# A nanobody against a DUF4825 domain-containing protein

The target is a DUF4825 domain-containing protein from Bacillaceae.

Target sequence: MLILTLMVLLTGCAANPEKEADITSIEDVSVNTLKENSGTYVGDNSKVQAILQELPGGETIKEIDLSGEMVRVTYGYEKEGKLSESDLNEYWFDGTNVNRKNFYYNAIYLTLLVPNAKEYHFTVDESMVSVSRDKMVAGLSKEFSDFPKGDEIWDRKTVSTFIEEHEGKLTEMATKYQTFFE

Starting nanobody, numbered sequentially: QVQLQESGGGLVQAGGSLRLSCTTSGFSLTKGAISWFRQAPGEEREFVGAIRLARGTTDYADSVKGRFTISRDNAKNTFYLQMNSLKTEDTAVYYCAKVRFGSGARREERVRYWGQGTQVTVSS

Folding the sequences together gives this model.
């Protein structure tokens, strides 16, 4: 085990690049795939997990807890995973607050896709964001007069159209999260 | 075997055009970016432009925006830097590079793999 682990670490850049695990950045997200998950109930573990895996940092999820209608996600290094601890640190702690940008990006899409989730809690190492759905809705409603209200948030076509029309601005709101949600 | 090989450099008069190619092999082209950097004699290497691989979006340094265009040919695993309206200050060695994470496309310290570079010389 130890000798094999050391050999793997020493050969890091020589690995087969097609099998090298990647980590999804905001710029990589397939919004067309994401929007297909509108109208998801927080109790649907498999659908919520699928959403989270398509969002930034999804390859680094250690734990998901959906109890109490909260979406609680812990990201981090797993010994048996395909990613080195160095890769995770390079990704999550790049000096530009990508961790918080990702957390707010993820909260935006959970707000749109999982309407009965009440709170979002994201953690990677010592970095944490906890934000309520009400706060996310307040920020989004201020920017979008067409933000889906009431039962509209459960209508797949309404949410899908909203996401298609506003993808660029939604990304901007995540990257400038201090402006829009704080 | 990982390779990024630049070609198409050369001498061109100011106002002219040149197309650089970057042929890639041995790594995934699904996420991150292919970025172009350049280095003039005695200067620091600087970002020129990038194409993000998942969505095909492009990003350019202000000094080249509107004059340079990046494109890709998926069939040949090749990326192009079309350089128009060239100026003498564009004279440099041009490098293509693979950046693993799309957020790092402008940052040379995030480059995973470098090409060897190709010289572009713009004469007055």

Every structure and effect reported here is a computed prediction, not a measurement.

## CDR3 around the target's Ser25

The first design carries Ser103His in CDR3, and its complex with the target is predicted to be tighter than the starting one. Ser103 only grazes the target. His103 hydrogen-bonds to the target's Ser25 and Tyr91 backbone and rests against Ser25, Tyr91 and Val98, so a ring with polar nitrogens seems to suit this partly polar patch. This design becomes the template for further replacements.

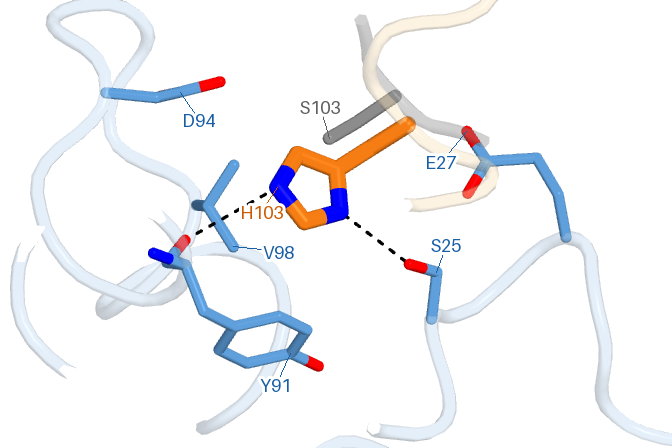
Ser103His, with the old side chain in gray, the new in orange, and target residues including Ser25, Tyr91 and Val98 in blue. Here and below, any dashes link polar atoms that lie close in one sampled model; only those that persist from model to model count as bonds in the text.

His103Gly, Arg110Phe and Arg112Lys together give a large predicted regression from the template. There, Arg110 meets the target's Asp94 and Arg112 forms a salt bridge with its Glu20. The variant cannot be placed reliably, so no new contacts explain the result.

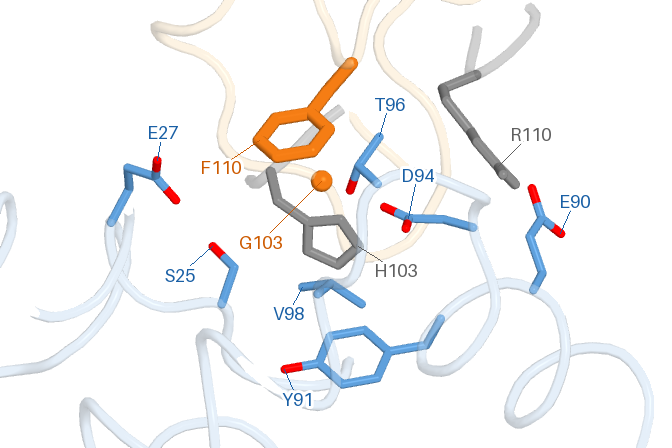
His103Gly and Arg110Phe with the target's Ser25, Glu90, Tyr91 and Asp94.

If the binder takes on His103Arg, Arg110Phe and Arg112Lys, its engagement is expected to be greatly impaired. Arg103 keeps the histidine's packing and pairs with the target's Asp94, but loses the hydrogen bonds to Ser25. Phe110 gives up a bond to the target's Asp94 backbone, and Lys112 lacks the bridge to its Glu20. The new charge pair apparently cannot offset these losses.

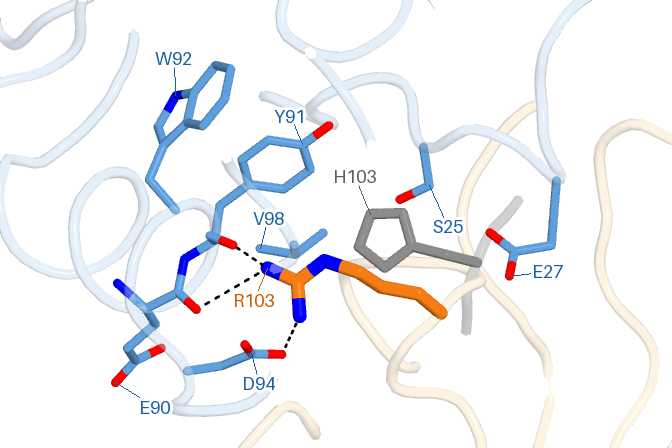
His103Arg with the target's Ser25, Glu90, Tyr91 and Asp94.

For Ala54Tyr, His103Asp and Arg112Tyr, predicted affinity is sharply down. No dependable binding position emerges. Adding a negative charge and removing a positive one may hurt on this acidic surface, as may extra bulk where Ala54 meets the target's Asp28.

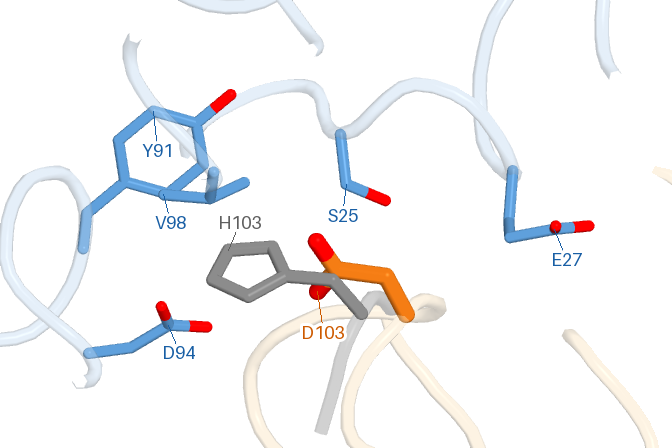
His103Asp with the target's Ser25, Glu27, Tyr91 and Asp94.

## CDR1 and the flanks of CDR3

After Phe27Tyr, Arg107Lys and Tyr113Phe, the binder shows a predicted loss in affinity relative to the template. Tyr27 in CDR1 gains contact with the target's Lys19 and Glu20, while Phe113 makes no lasting contact. Lys107 loses arginine's salt bridge to the target's Asp94 and its hydrogen bond to that residue's backbone. The shorter reach of lysine is a plausible cause, though it is not tested alone.

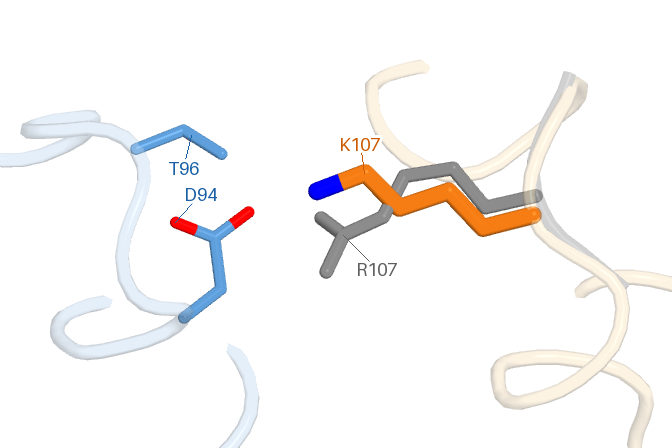
Arg107Lys with the target's Asp94 and Thr96.

The design with Lys31Glu, Arg110Lys and Arg112Lys is modelled to bind far less tightly than the template. Lys31 in CDR1 pairs with the target's Glu59, whereas Glu31 puts a negative charge near the target's Asp22, Asp28 and Glu59. Repulsion probably contributes. Lys110 also loses its hold on the target's Asp94, although Lys112 keeps the bridge to Glu20.

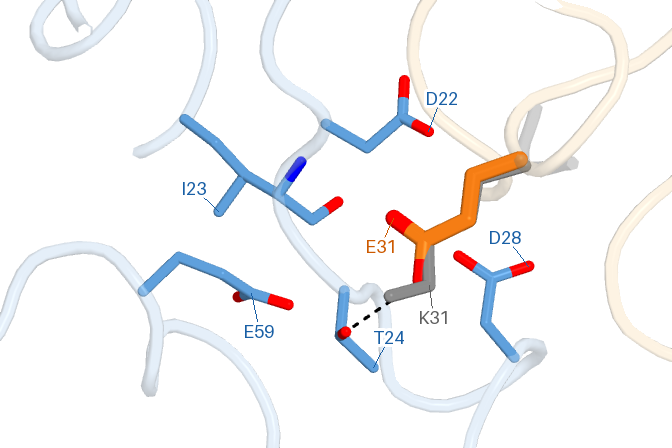
Lys31Glu with the target's Asp22, Thr24, Asp28 and Glu59.

Arg100Val, Arg107Asn and Arg112Asn register as a large computed regression. In the template, these arginines form salt bridges with the target's Glu20, Asp87 and Asp94. Neutral side chains cannot do so, which may explain the drop, but the variant's placement is too uncertain to read contacts from.

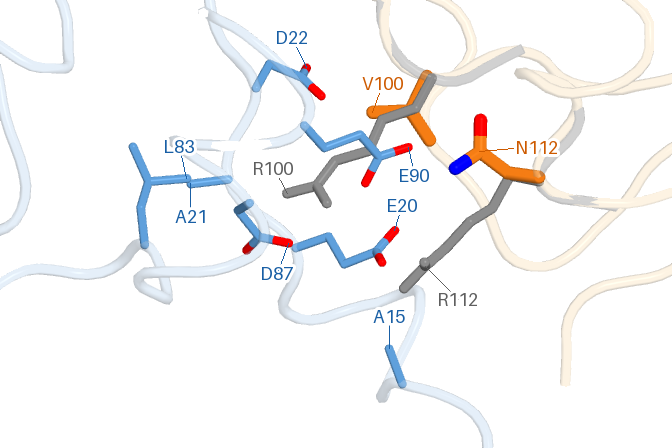
Arg100Val and Arg112Asn, laid onto the template's pose, with the target's Glu20, Ala21 and Asp87.

With Tyr113Phe alone, engagement is expected to be about preserved. Tyr113 only brushes the target's Pro17 and Glu20, and Phe113 leans on Pro17, so the hydroxyl seems to matter little in this setting. The template keeps its tyrosine.

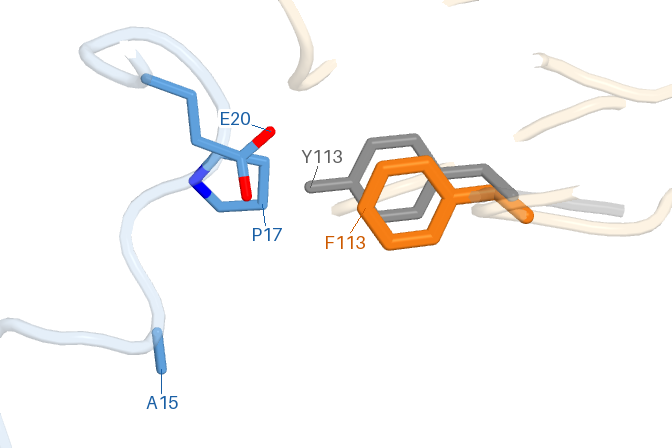
Tyr113Phe with the target's Ala15, Pro17 and Glu20.

## CDR2 and the start of CDR3

For Arg55Lys, Gly102Ser and Arg112Lys, predicted affinity is up. Lys55 in CDR2 preserves the salt bridge to the target's Glu167 and the hydrogen bond to its Val29 backbone, and now also lies against Val29. Ser102 adds a hydrogen bond to the target's Asp28, and Lys112 still pairs with Glu20. The gain may come from adding contacts while conserving charge. All three replacements enter the template.

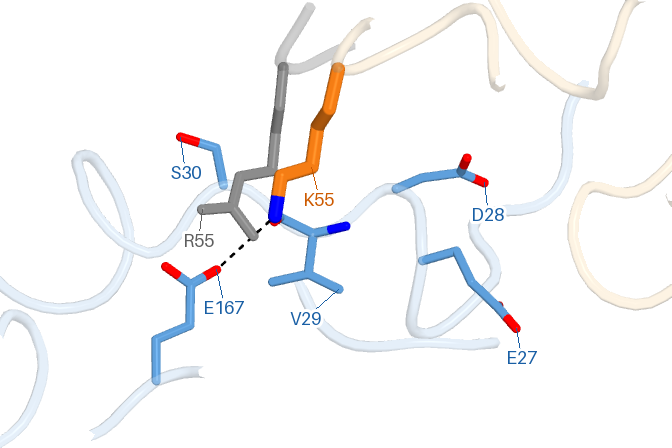
Arg55Lys with the target's Asp28, Val29 and Glu167.

After Phe101Arg, the binder shows a large predicted loss in affinity. Phe101 nestles against the target's Ile23, Glu90 and Tyr91. Arg101 reaches the target's backbone at Ala21 and Asp87 but leaves Glu90, and the binder's neighbouring Arg100 loses its own bond to Ala21. Despite the surrounding acids, this site appears to prefer a nonpolar ring to a positive charge.

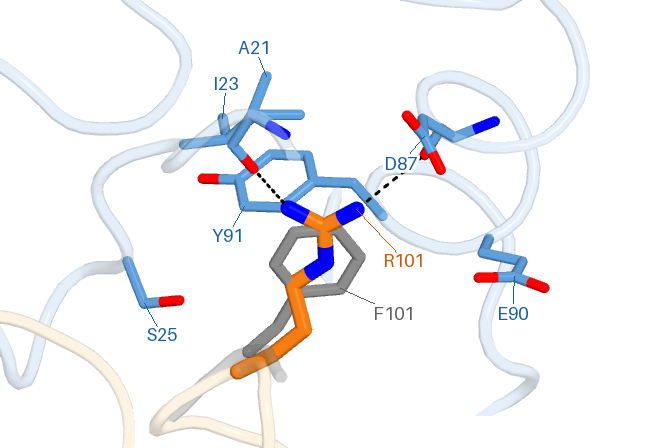
Phe101Arg with the target's Ile23, Asp87, Glu90 and Tyr91.

The complex with Gly56Asp, Arg100His and Arg110Phe is predicted to be tighter than the template's. His100 trades a salt bridge with the target's Asp87 for packing against Glu20, a hydrogen bond to Asp22 and a backbone-to-backbone bond with Ile23. Phe110 covers the target's Glu90 and Asp94 as arginine does, and position 56 has no stable contact either way. The binder's Arg52 and Lys98 gain salt bridges to the target's Glu27 and Asp22, respectively. A closer fit along this stretch may explain the gain, though no single replacement can be credited. This design becomes the template.

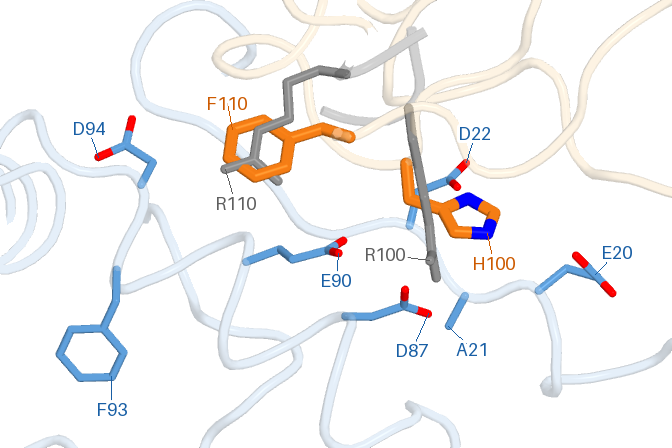
Arg100His and Arg110Phe with the target's Glu20, Asp22, Asp87, Glu90 and Asp94.

Phe27His, Lys55Val and His103Phe amount to a large predicted regression. His27 loses contact with the target's Glu20, and Val55 loses the links to its Glu167 and Val29. Phe103 packs like histidine, but its ring cannot supply the hydrogen bonds to the target's Ser25 and Tyr91. Any of these losses could contribute.

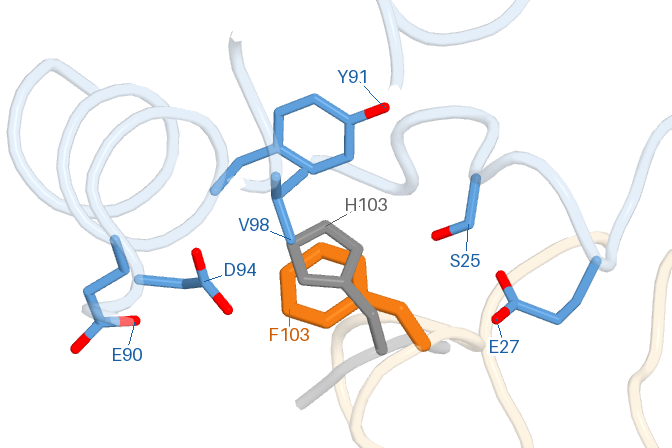
His103Phe with the target's Ser25, Tyr91, Asp94 and Val98.

If the binder takes on Phe101Asn, engagement is expected to be severely impaired. Asn101 still touches the target's Tyr91 but not Glu90, and the binder's His100 loses its backbone bond to the target's Ile23. As with arginine, removing the ring seems both to reduce packing and to unsettle the adjacent residue.

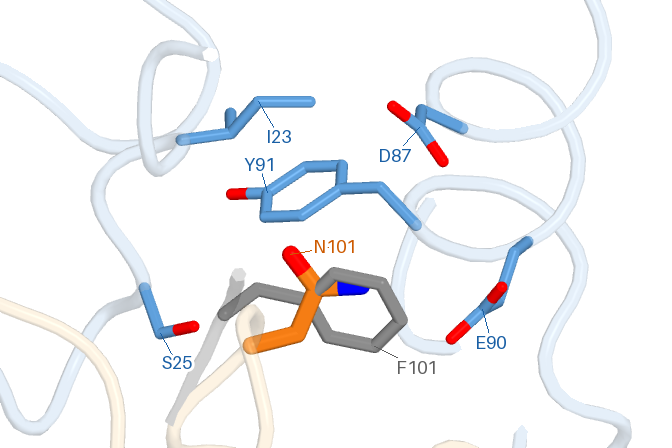
Phe101Asn with the target's Ile23, Glu90 and Tyr91.

## CDR1 and its neighbouring loops

For Gly32Lys, computed affinity is sharply down. Gly32 scarcely meets the target, while Lys32 bonds to its Ala21 backbone. However, the binder's Lys98 switches from the target's Asp22 to Glu20, Phe27 comes off Glu20, and Arg52 loses its bridge to the target's Glu27. A long, charged side chain here appears to disturb existing pairings.

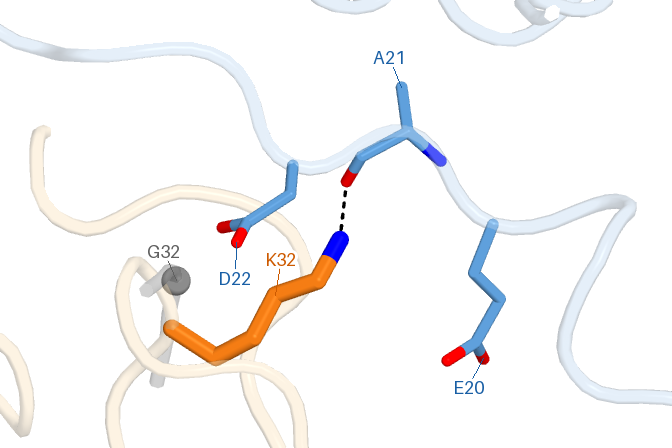
Gly32Lys with the target's Glu20, Ala21 and Asp22.

After Gly32Ala, His103Gly and Glu109Asp, the binder shows a large modelled loss in affinity. Positions 32 and 109 have marginal contact at most, before or after. Gly103 keeps only a backbone hydrogen bond to the target's Ser25, and the binder's Ser102 loses its own. The missing histidine is a likely contributor, though not isolated here.

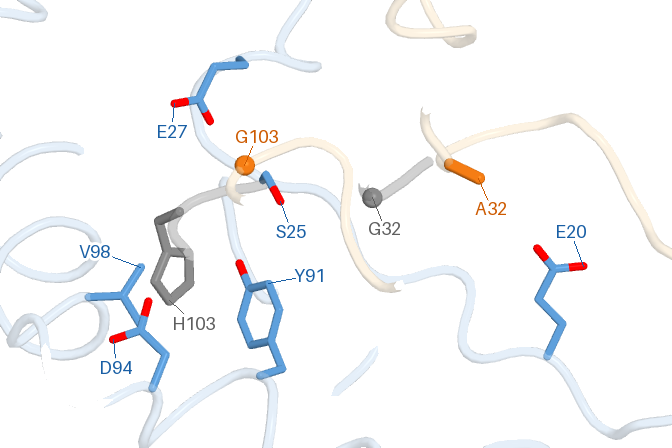
His103Gly and Gly32Ala with the target's Glu20, Ser25, Tyr91 and Val98.

The design with Ser28Tyr, Ala54Asn and Lys98His is predicted to bind far less tightly than the template. Tyr28 stays at the fringe, and Asn54 adds a hydrogen bond to the target's Asp28 backbone. His98 reduces a salt bridge with the target's Asp22 to a hydrogen bond. The lost charge may matter, but the contacts do not clearly explain so large a drop.

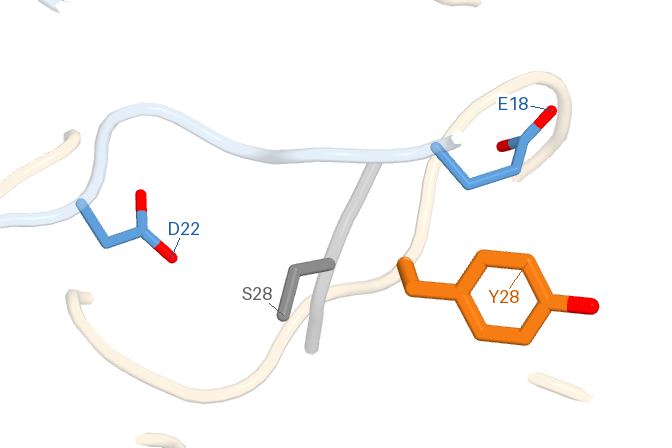
Ser28Tyr with the target's Glu18 and Asp22.

His103Ser, which restores the starting residue, is a predicted regression from the template. Serine keeps the hydrogen bonds to the target's Ser25 but loses the bond to the Tyr91 backbone and the packing against Ser25, Tyr91, Asp94 and Val98. This single replacement suggests that bonding to Ser25 is only part of what histidine provides.

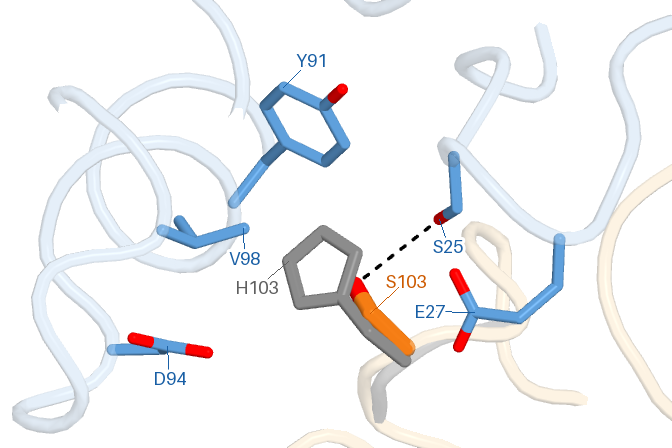
His103Ser with the target's Ser25, Tyr91, Asp94 and Val98.

## The whole interface

The best design overall carries Arg55Lys, Gly56Asp, Arg100His, Gly102Ser, Ser103His, Arg110Phe and Arg112Lys. It is predicted to bind far better than the starting nanobody, with a confidently modelled interface.

Final sequence: QVQLQESGGGLVQAGGSLRLSCTTSGFSLTKGAISWFRQAPGEEREFVGAIRLAKDTTDYADSVKGRFTISRDNAKNTFYLQMNSLKTEDTAVYYCAKVHFSHGARREEFVKYWGQGTQVTVSS

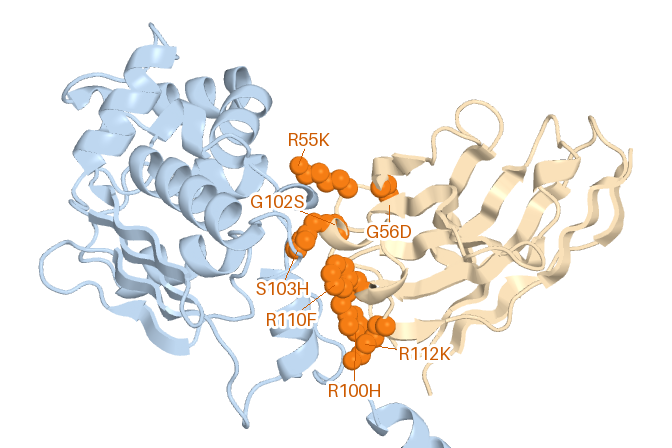
The final complex, with the target in pale blue, the binder in pale orange and the side chains that differ from the start as orange spheres.

The predictions most clearly favor two rings in CDR3, each supported by single replacements. Position 101 suits a nonpolar aromatic against the target's Glu90 and Tyr91. Position 103 suits histidine, which combines packing with hydrogen bonds to the target's Ser25 and Tyr91.

Around these, they favor positive side chains facing the target's acids, although the evidence comes from combined replacements. The binder's Lys31, Arg52, Lys55, Lys98 and Lys112 pair with the target's Glu59, Glu27, Glu167, Asp22 and Asp87, respectively, and Arg107 bonds to its Asp94 backbone. The binder's polar His100 and Ser102 and aromatic Phe110 belong to favored combinations.

The predictions argue against an acid at binder position 31, stripping several CDR3 arginines at once, or giving up Phe101 or His103. They also disfavor arginine at 101 and lysine in place of Gly32: even on this acidic target, positive charge appears useful only where it leaves packing and neighbouring pairs intact.